Reshaping a nanobody against an ABM domain protein

The surface this nanobody covers is a largely helical patch on an ABM domain-containing protein from Bacillales, with charged and polar side chains set among hydrophobic ones. Structures and binding effects here are computed, not measured. Residues are numbered sequentially along each chain, not by an antibody scheme.

Target: MIIIHAKFYVNPEKREGFLAEVKPLIAESQAEEGNIYYDLYEQSEQKNVFIMVEAWRDSEAVKFHNATSHFTSFAGKAGEFLSAPLEVKLYNAEETNV

Starting nanobody: QVQLQESGGGVVGPGGSLRLACAFSGRTDSIFLAAWFRQTPGEERDFVAAISDDGSYTSYGDFVEGRFTITRDNAKNTVNLQMNFLKPEDTADYYCAAITSDRNGYIFKYWGQGTQVTVSS

Computed backbone of the complex, before any changes:
């Protein structure tokens, strides 16, 4: 299972545009066969700081996702919304019962 | 550290064909995703097509309607867009763009300067 954390520092003046553009990205990503979950969260103490929390079945699912029209369309616009560089971390993980 | 150069634009009649090419230079082995976008003056950029690093996955904007084909030749460090059945609505500046694997999977960091496609009646 691949876990992705993508952290967005959104320009306050671009917040509404960002949320409008990310909405179809979320819906289409959740519809992909290889997606386990794909959810956007806002930091409770820092307005306009968002994290996309993603889980994918394997690295092939991630490669497929990255070439989709919904991802690439958003990626073509994403830089316009940010006030600081995007932060992305990927983990190879297994769910555990500890 | 990656540079992109488009070529192949020009003037064509409706129903005609053009082949765009995007040449990569620099650290081309770091290119994770390559894409074509287009823009008309005063409008936002539209997504045209994307291709994964090994060419195994492709996608197209809805307006393409099966008329365009994106291909990649890693031996020549090129990405090509075959455009068939061109319409006046396809008139735009066409840009190639790339995402590298180093840290910015949501950002097209590298852009070419564009090549003009004009479809005149």
């Amino acid at each position: 299972m691949i876990i992705i954390h993508a952290k967005f520092y959104v320009n306050p003046e671009k917040r509404e545009g960002f949320l409008a553009e990310v909405k179809p990205l979320i819906a289409e990503s959740q519809a992909e066969e290889g997606n386990i979950y794909y959810d956007l969260y806002e930091q409770s103490e820092q307005k306009n700081v968002f994290i996309m929390v993603e889980a994918w079945r394997d690295s092939e699912a991630v490669k497929f996702h990255n070439a989709t029209s919904h991802f690439t369309s958003f990626a073509g616009k994403a830089g316009e919304f940010l006030s600081a560089p995007l932060e992305v971390k990927l983990y190879n993980a297994e769910e555990t019962n500890v | 550290q990656v540079q992109l150069q488009e070529s192949g634009g020009g003037v064509v009649g409706p129903g005609g064909s053009l082949r765009l090419a995007c040449a990569f230079s620099g650290r081309t082995d770091s290119i994770f995703l390559a894409a074509w976008f287009r823009q008309t003056p005063g409008e936002e950029r539209d997504f045209v097509a994307a291709i994964s690093d090994d060419g195994s996955y492709t996608s197209y904007g809805d307006f393409v309607e099966g008329r365009f084909t994106i291909t990649r030749d890693n031996a020549k460090n090129t990405v090509n867009l075959q455009m068939n059945f061109l319409k006046p609505e396809d008139t735009a500046d066409y840009y190639c763009a790339a995402i590298t694997s180093d840290r910015n999977g949501y950002i097209f960091k590298y852009w070419g300067q564009g090549t003009q496609v004009t479809v005149s009646s």

At the start, the binder's CDR1 rests on target N66 and A67, while CDR2 meets E60 through S69. In CDR3, Y106 nestles among several hydrophobic target residues, and F108 lies against T72, A75 and G76.

The first design changes D to L at position 54 in CDR2, and the binder is predicted to bind less readily. Leucine cannot replace the aspartate's salt bridge to target K63 and finds no steady contact. The binder's D53 loses its bridge to K63 too, suggesting that this lysine favors an acidic partner.

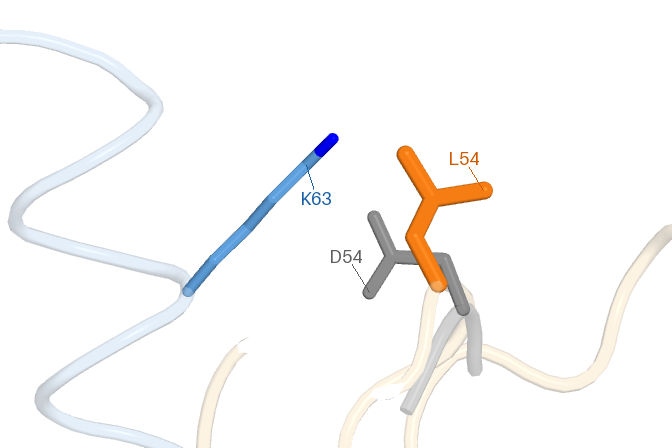
D to L at position 54 near target K63, with the old side chain gray, the new one orange and target residues blue. These views use one predicted model apiece and draw its polar contacts as dashes; the text goes by what most predictions agree on, which may be fewer bonds.

The next design combines D to L at 54, I to V at 107 and F to Q at 108. Its predicted grip loosens sharply, with no reliable pose. Besides removing the salt bridge, it shrinks a side chain touching target A78 and L86 and swaps the ring on the helix for a polar amide.

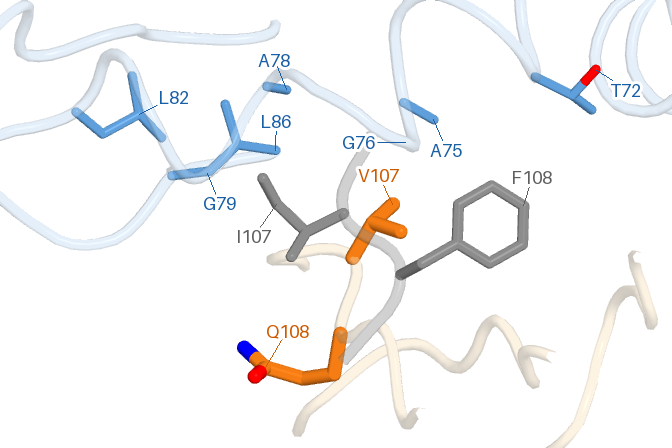
I to V at 107 and F to Q at 108, laid onto the earlier pose near target T72, A75, G76, A78 and L86.

With S to T at 59 and Y to V at 106, computed affinity is far lower, and the binder cannot be placed with confidence. S59 hydrogen bonds to the target backbone at A67 and S69. Y106 contacts target A6, F8, F71, F74 and L86 and hydrogen bonds to Y38 and E54. Valine lacks its reach and hydroxyl, a plausible cause, though neither substitution is tested alone.

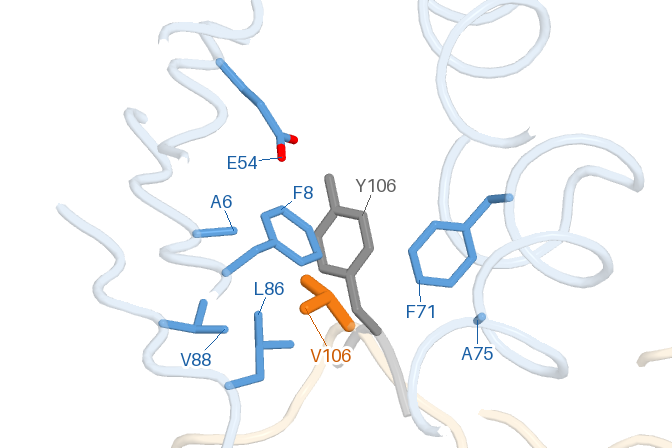
Y to V at 106 among target A6, F8, E54, F71 and L86.

Changing L to V at 33 in CDR1 brings a predicted gain in affinity. Valine keeps the contact with target N66 and gives up A67, while the binder's D54 now packs against K63. The shorter side chain may let the loops settle more comfortably on the helix. This becomes the best design so far.

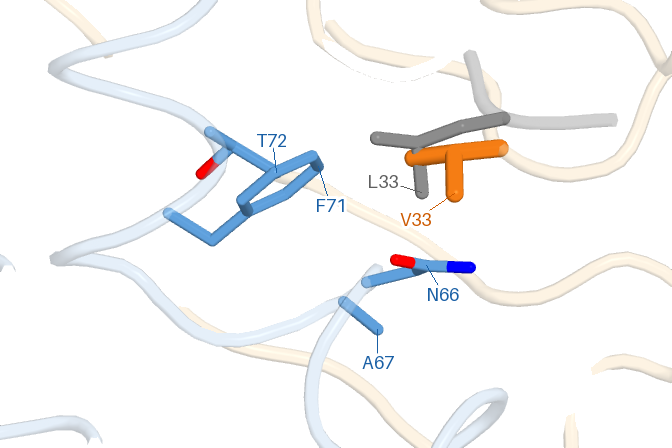
L to V at 33 beside target N66, A67, F71 and T72.

For F to Y at 32, V to L at 33 and K to Q at 109, the computed call is no real difference. Y32 hydrogen bonds to target N66 and L33 regains A67, but the binder's D54 and I99 lose their packing on K63 and F71. Position 109 has no steady contact either way. Gains and losses may cancel, and the substitutions are not kept.

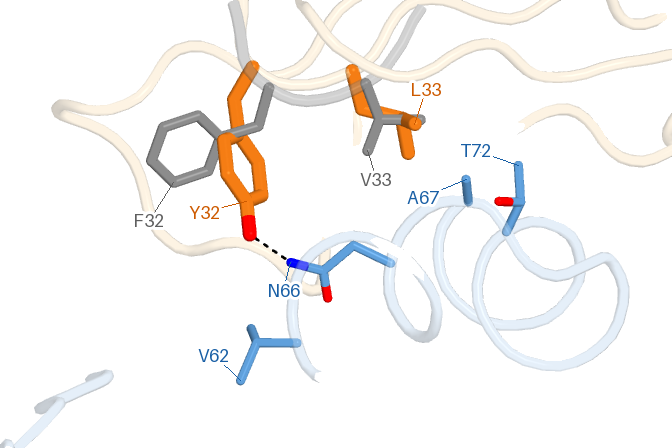
V to L at 33 and F to Y at 32 near target N66, A67 and T72.

Given R to G at 103 and G to M at 105, predicted binding rises. R103 only grazes the target, so glycine there gives up little. Methionine lays a flexible hydrophobic chain against target I4, V88 and L90, which may explain the gain, though the two changes are not separated. Both carry forward.

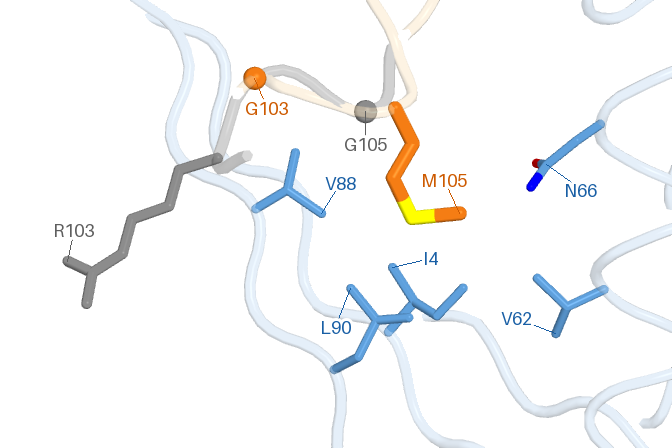
G to M at 105 and R to G at 103, with target I4, V88 and L90.

With S to Y at 101, the binder is expected to bind less readily than the best design so far. Neither residue touches the target steadily, and the binder's F32 even gains contact with N66, so the contacts do not explain the loss.

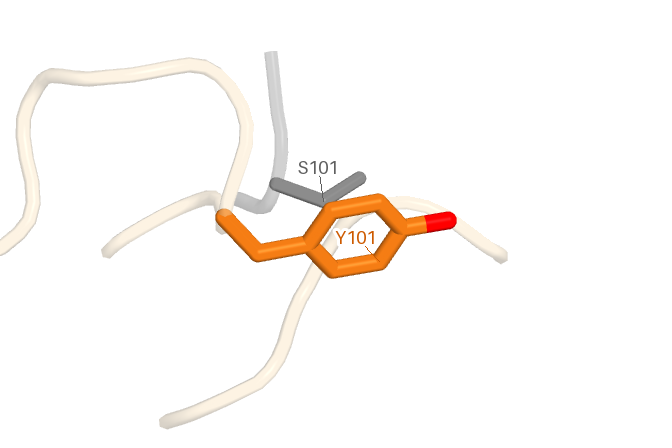
S to Y at 101, with no target residue close enough to draw.

Pairing V to L at 33 with N to G at 104 loosens the modelled grip. Leucine again reaches target A67, but glycine gives up the asparagine's hydrogen bond to the target's L86 backbone and its packing on L86 and V88. Either substitution could contribute.

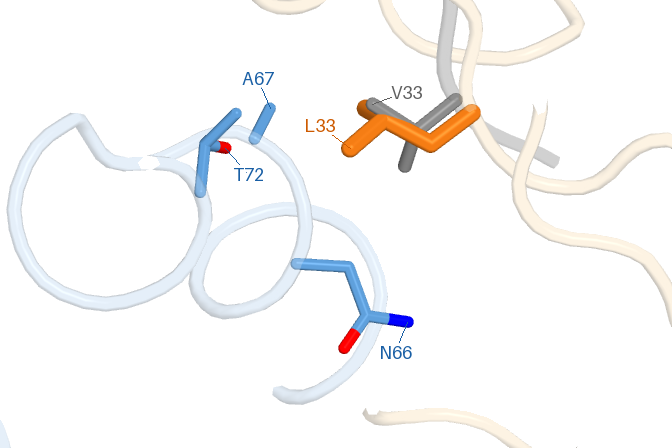
V to L at 33 near target N66, A67 and T72.

After A to P at 50, N to D at 104 and F to K at 108, predicted affinity is much lower, and no dependable pose emerges. Proline constrains the backbone near target T72, aspartate cannot donate a side-chain hydrogen bond to L86, and lysine brings charge to an uncharged stretch of helix. Any of these could be responsible.

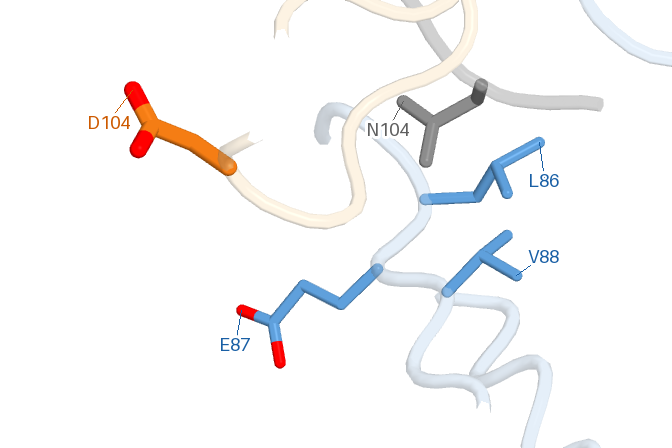
N to D at 104, laid onto the earlier pose beside target L86, E87 and V88.

A design with V to F at 33, Y to W at 57 and F to Y at 108 shows a large predicted loss of affinity and no trustworthy pose. All three enlarge side chains that already touch the target, so crowding is possible. Tryptophan also lacks the hydroxyl that Y57 can offer target E60.

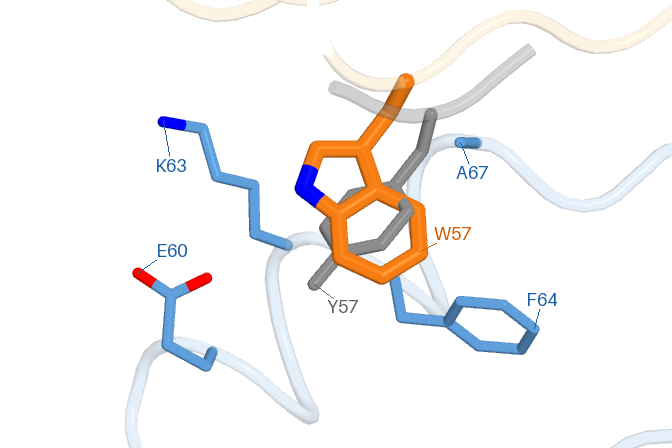
Y to W at 57 beside target E60, K63, F64 and A67.

For S to Y at 101, M to G at 105 and K to A at 109, the computed call is better. The pose shifts. Y101 now packs on target V88 and L90, where methionine used to sit, and hydrogen bonds to the V88 backbone. G105 pairs backbone to backbone with V88, and A109 touches G76.

Since Y101 fared worse alongside M105 and K109, its value seems to depend on its neighbors, perhaps on methionine making room. All three substitutions carry forward. In this pose, the binder's I107 pairs with the backbone of target L86, while Y106 and F108 sit by P85.

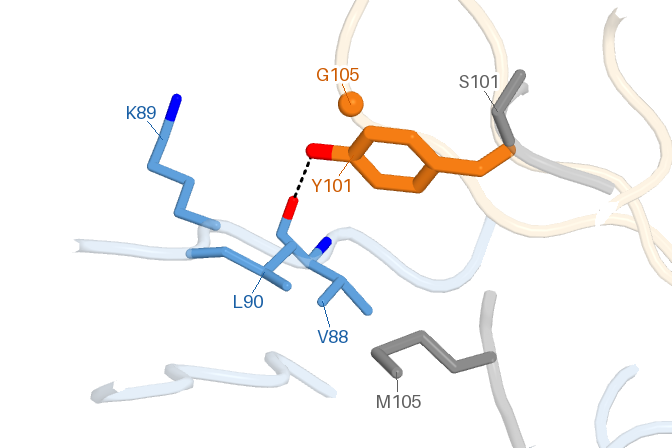
M to G at 105 and S to Y at 101 near target V88, K89 and L90, with the old binder laid onto the new pose.

Given F to Y at 32, V to L at 33 and A to Q at 109, predicted binding drops steeply. The pose moves, Y32 trades target F71 for a hydrogen bond to N66, L33 loses T72, and Q109 leaves G76. These same residues were tolerated earlier, so the newer arrangement appears to be more demanding here.

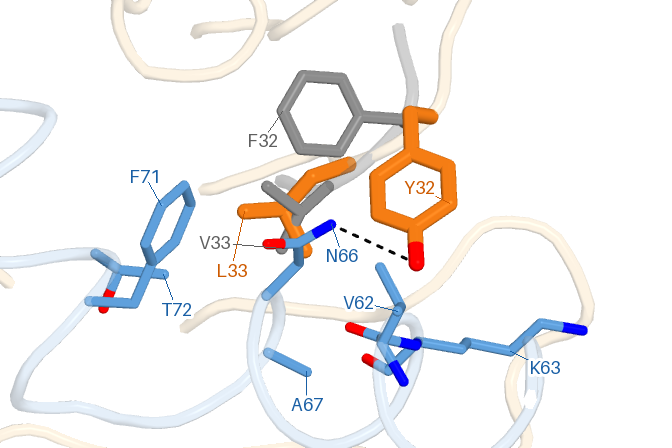
V to L at 33 and F to Y at 32 near target N66, A67, F71 and T72.

With only V to L at 33 and A to Q at 109, the binder is again predicted to bind far less readily, so the loss does not require Y32. L33 adds target F71 and Q109 hydrogen bonds to the A75 backbone. However, the binder's W111 loses its hydrogen bond to G76, and its E44 approaches the like-charged target E21. The larger side chains may disturb the fit around them.

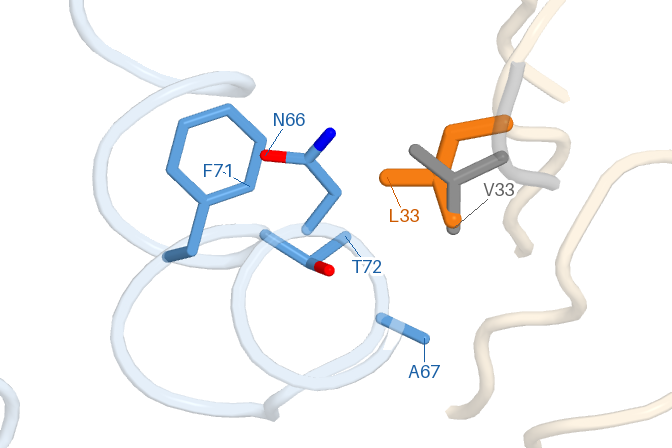
V to L at 33 against target N66, A67, F71 and T72.

Combining F to Y at 32 with Y to D at 57 greatly loosens the predicted grip and leaves the pose uncertain. Y57 hydrogen bonds to target E60 and packs on K63 and F64. Aspartate removes that ring and would put negative charge near E60, a likely problem, although Y32 may contribute.

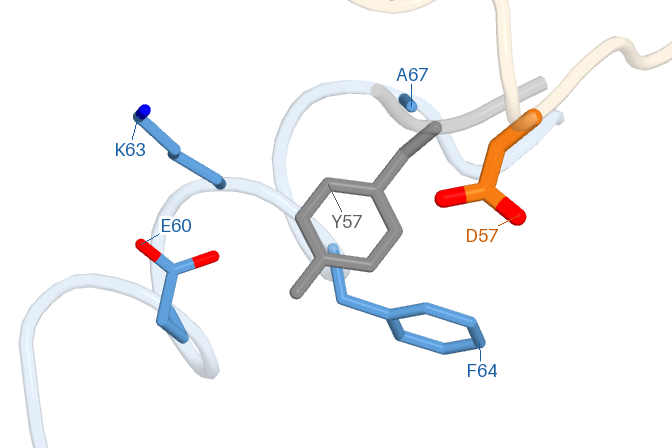
Y to D at 57 near target E60, K63, F64 and A67.

With F to Y at 108 alone, computed affinity is about the same. Either ring rests on target P85, and the hydroxyl finds no partner. The binder's E44 gains a salt bridge to target K77 but also nears E21. F108 stays.

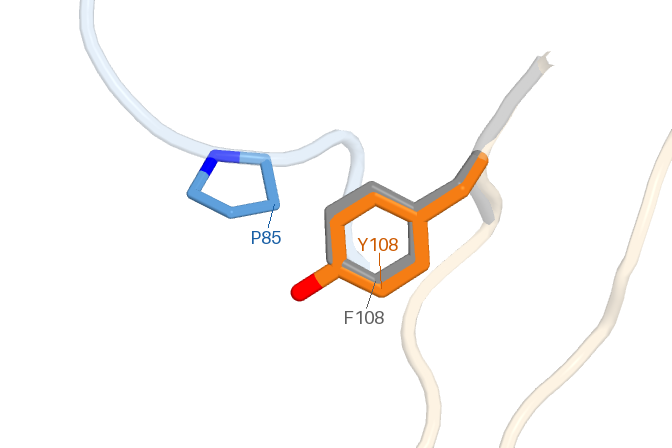
F to Y at 108 beside target P85.

A design carrying D to T at 54, Y to H at 101 and I to K at 107 shows a large predicted loss of affinity, in a different pose. T54 leaves target K63 for E60, H101 only brushes K63, and K107 has no steady contact. The hydrogen bonds and hydrophobic packing that positions 101 and 107 supplied at target L86, V88 and L90 are gone, which probably matters.

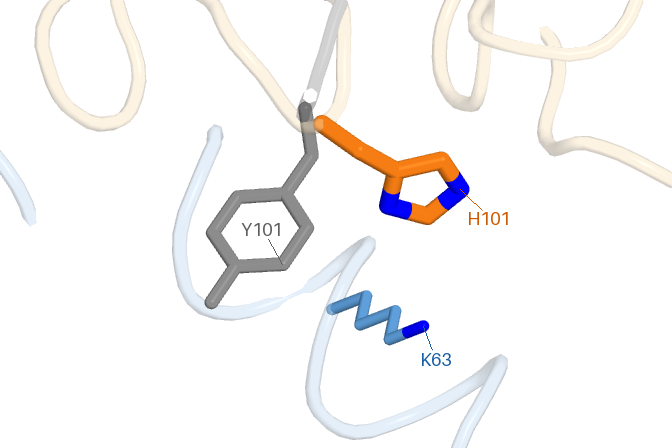
Y to H at 101 with target K63, the old binder laid onto the new pose.

Given Y to F at 106, predicted binding stays level. Both rings pack on target P85 and E87. The hydroxyl seems dispensable now that this residue has left its starting site by target Y38 and E54. The substitution is not kept.

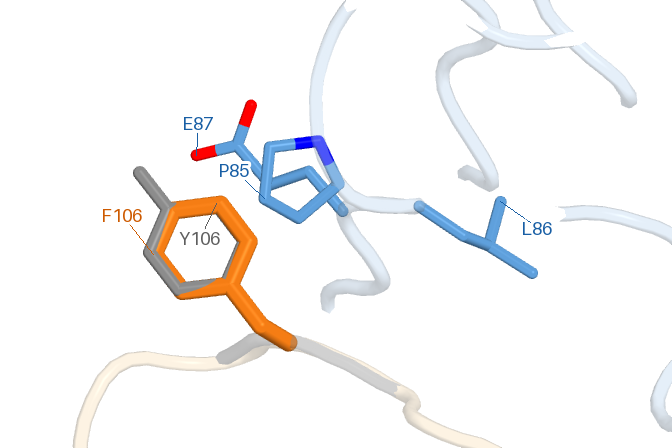
Y to F at 106 beside target P85, L86 and E87.

The best design overall differs from the start by L to V at 33, S to Y at 101, R to G at 103 and K to A at 109, with position 105 back to glycine. It is predicted to bind far better than the starting nanobody, with a confidently modelled interface.

Final nanobody: QVQLQESGGGVVGPGGSLRLACAFSGRTDSIFVAAWFRQTPGEERDFVAAISDDGSYTSYGDFVEGRFTITRDNAKNTVNLQMNFLKPEDTADYYCAAITYDGNGYIFAYWGQGTQVTVSS

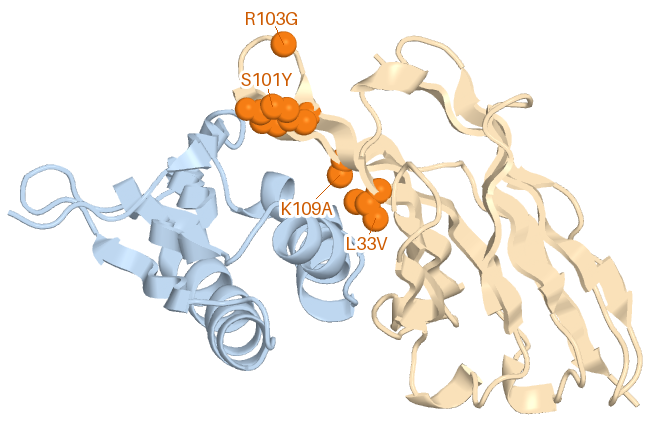
The final complex, with the target pale blue, the binder pale orange and the side chains that differ from the start as orange spheres.

The predictions favor a binder that holds both the target's helical face and the stretch from P85 to L90. On the helix, that means an acid at binder position 54 for K63, tyrosine at 57 for E60 and F64, phenylalanine at 32 for N66 and F71, and small side chains at 33 and 109. Along the other stretch, they favor tyrosine at 101 together with glycine at 105, and isoleucine at 107, combining backbone hydrogen bonds with hydrophobic packing on L86, V88 and L90. At 106 and 108, phenylalanine and tyrosine serve about equally.

The predictions disfavor leucine at 54 and, in the final pose, enlarging 33 and 109 together. Designs with charge at 57, 107 or 108 also fare poorly, though always alongside other substitutions.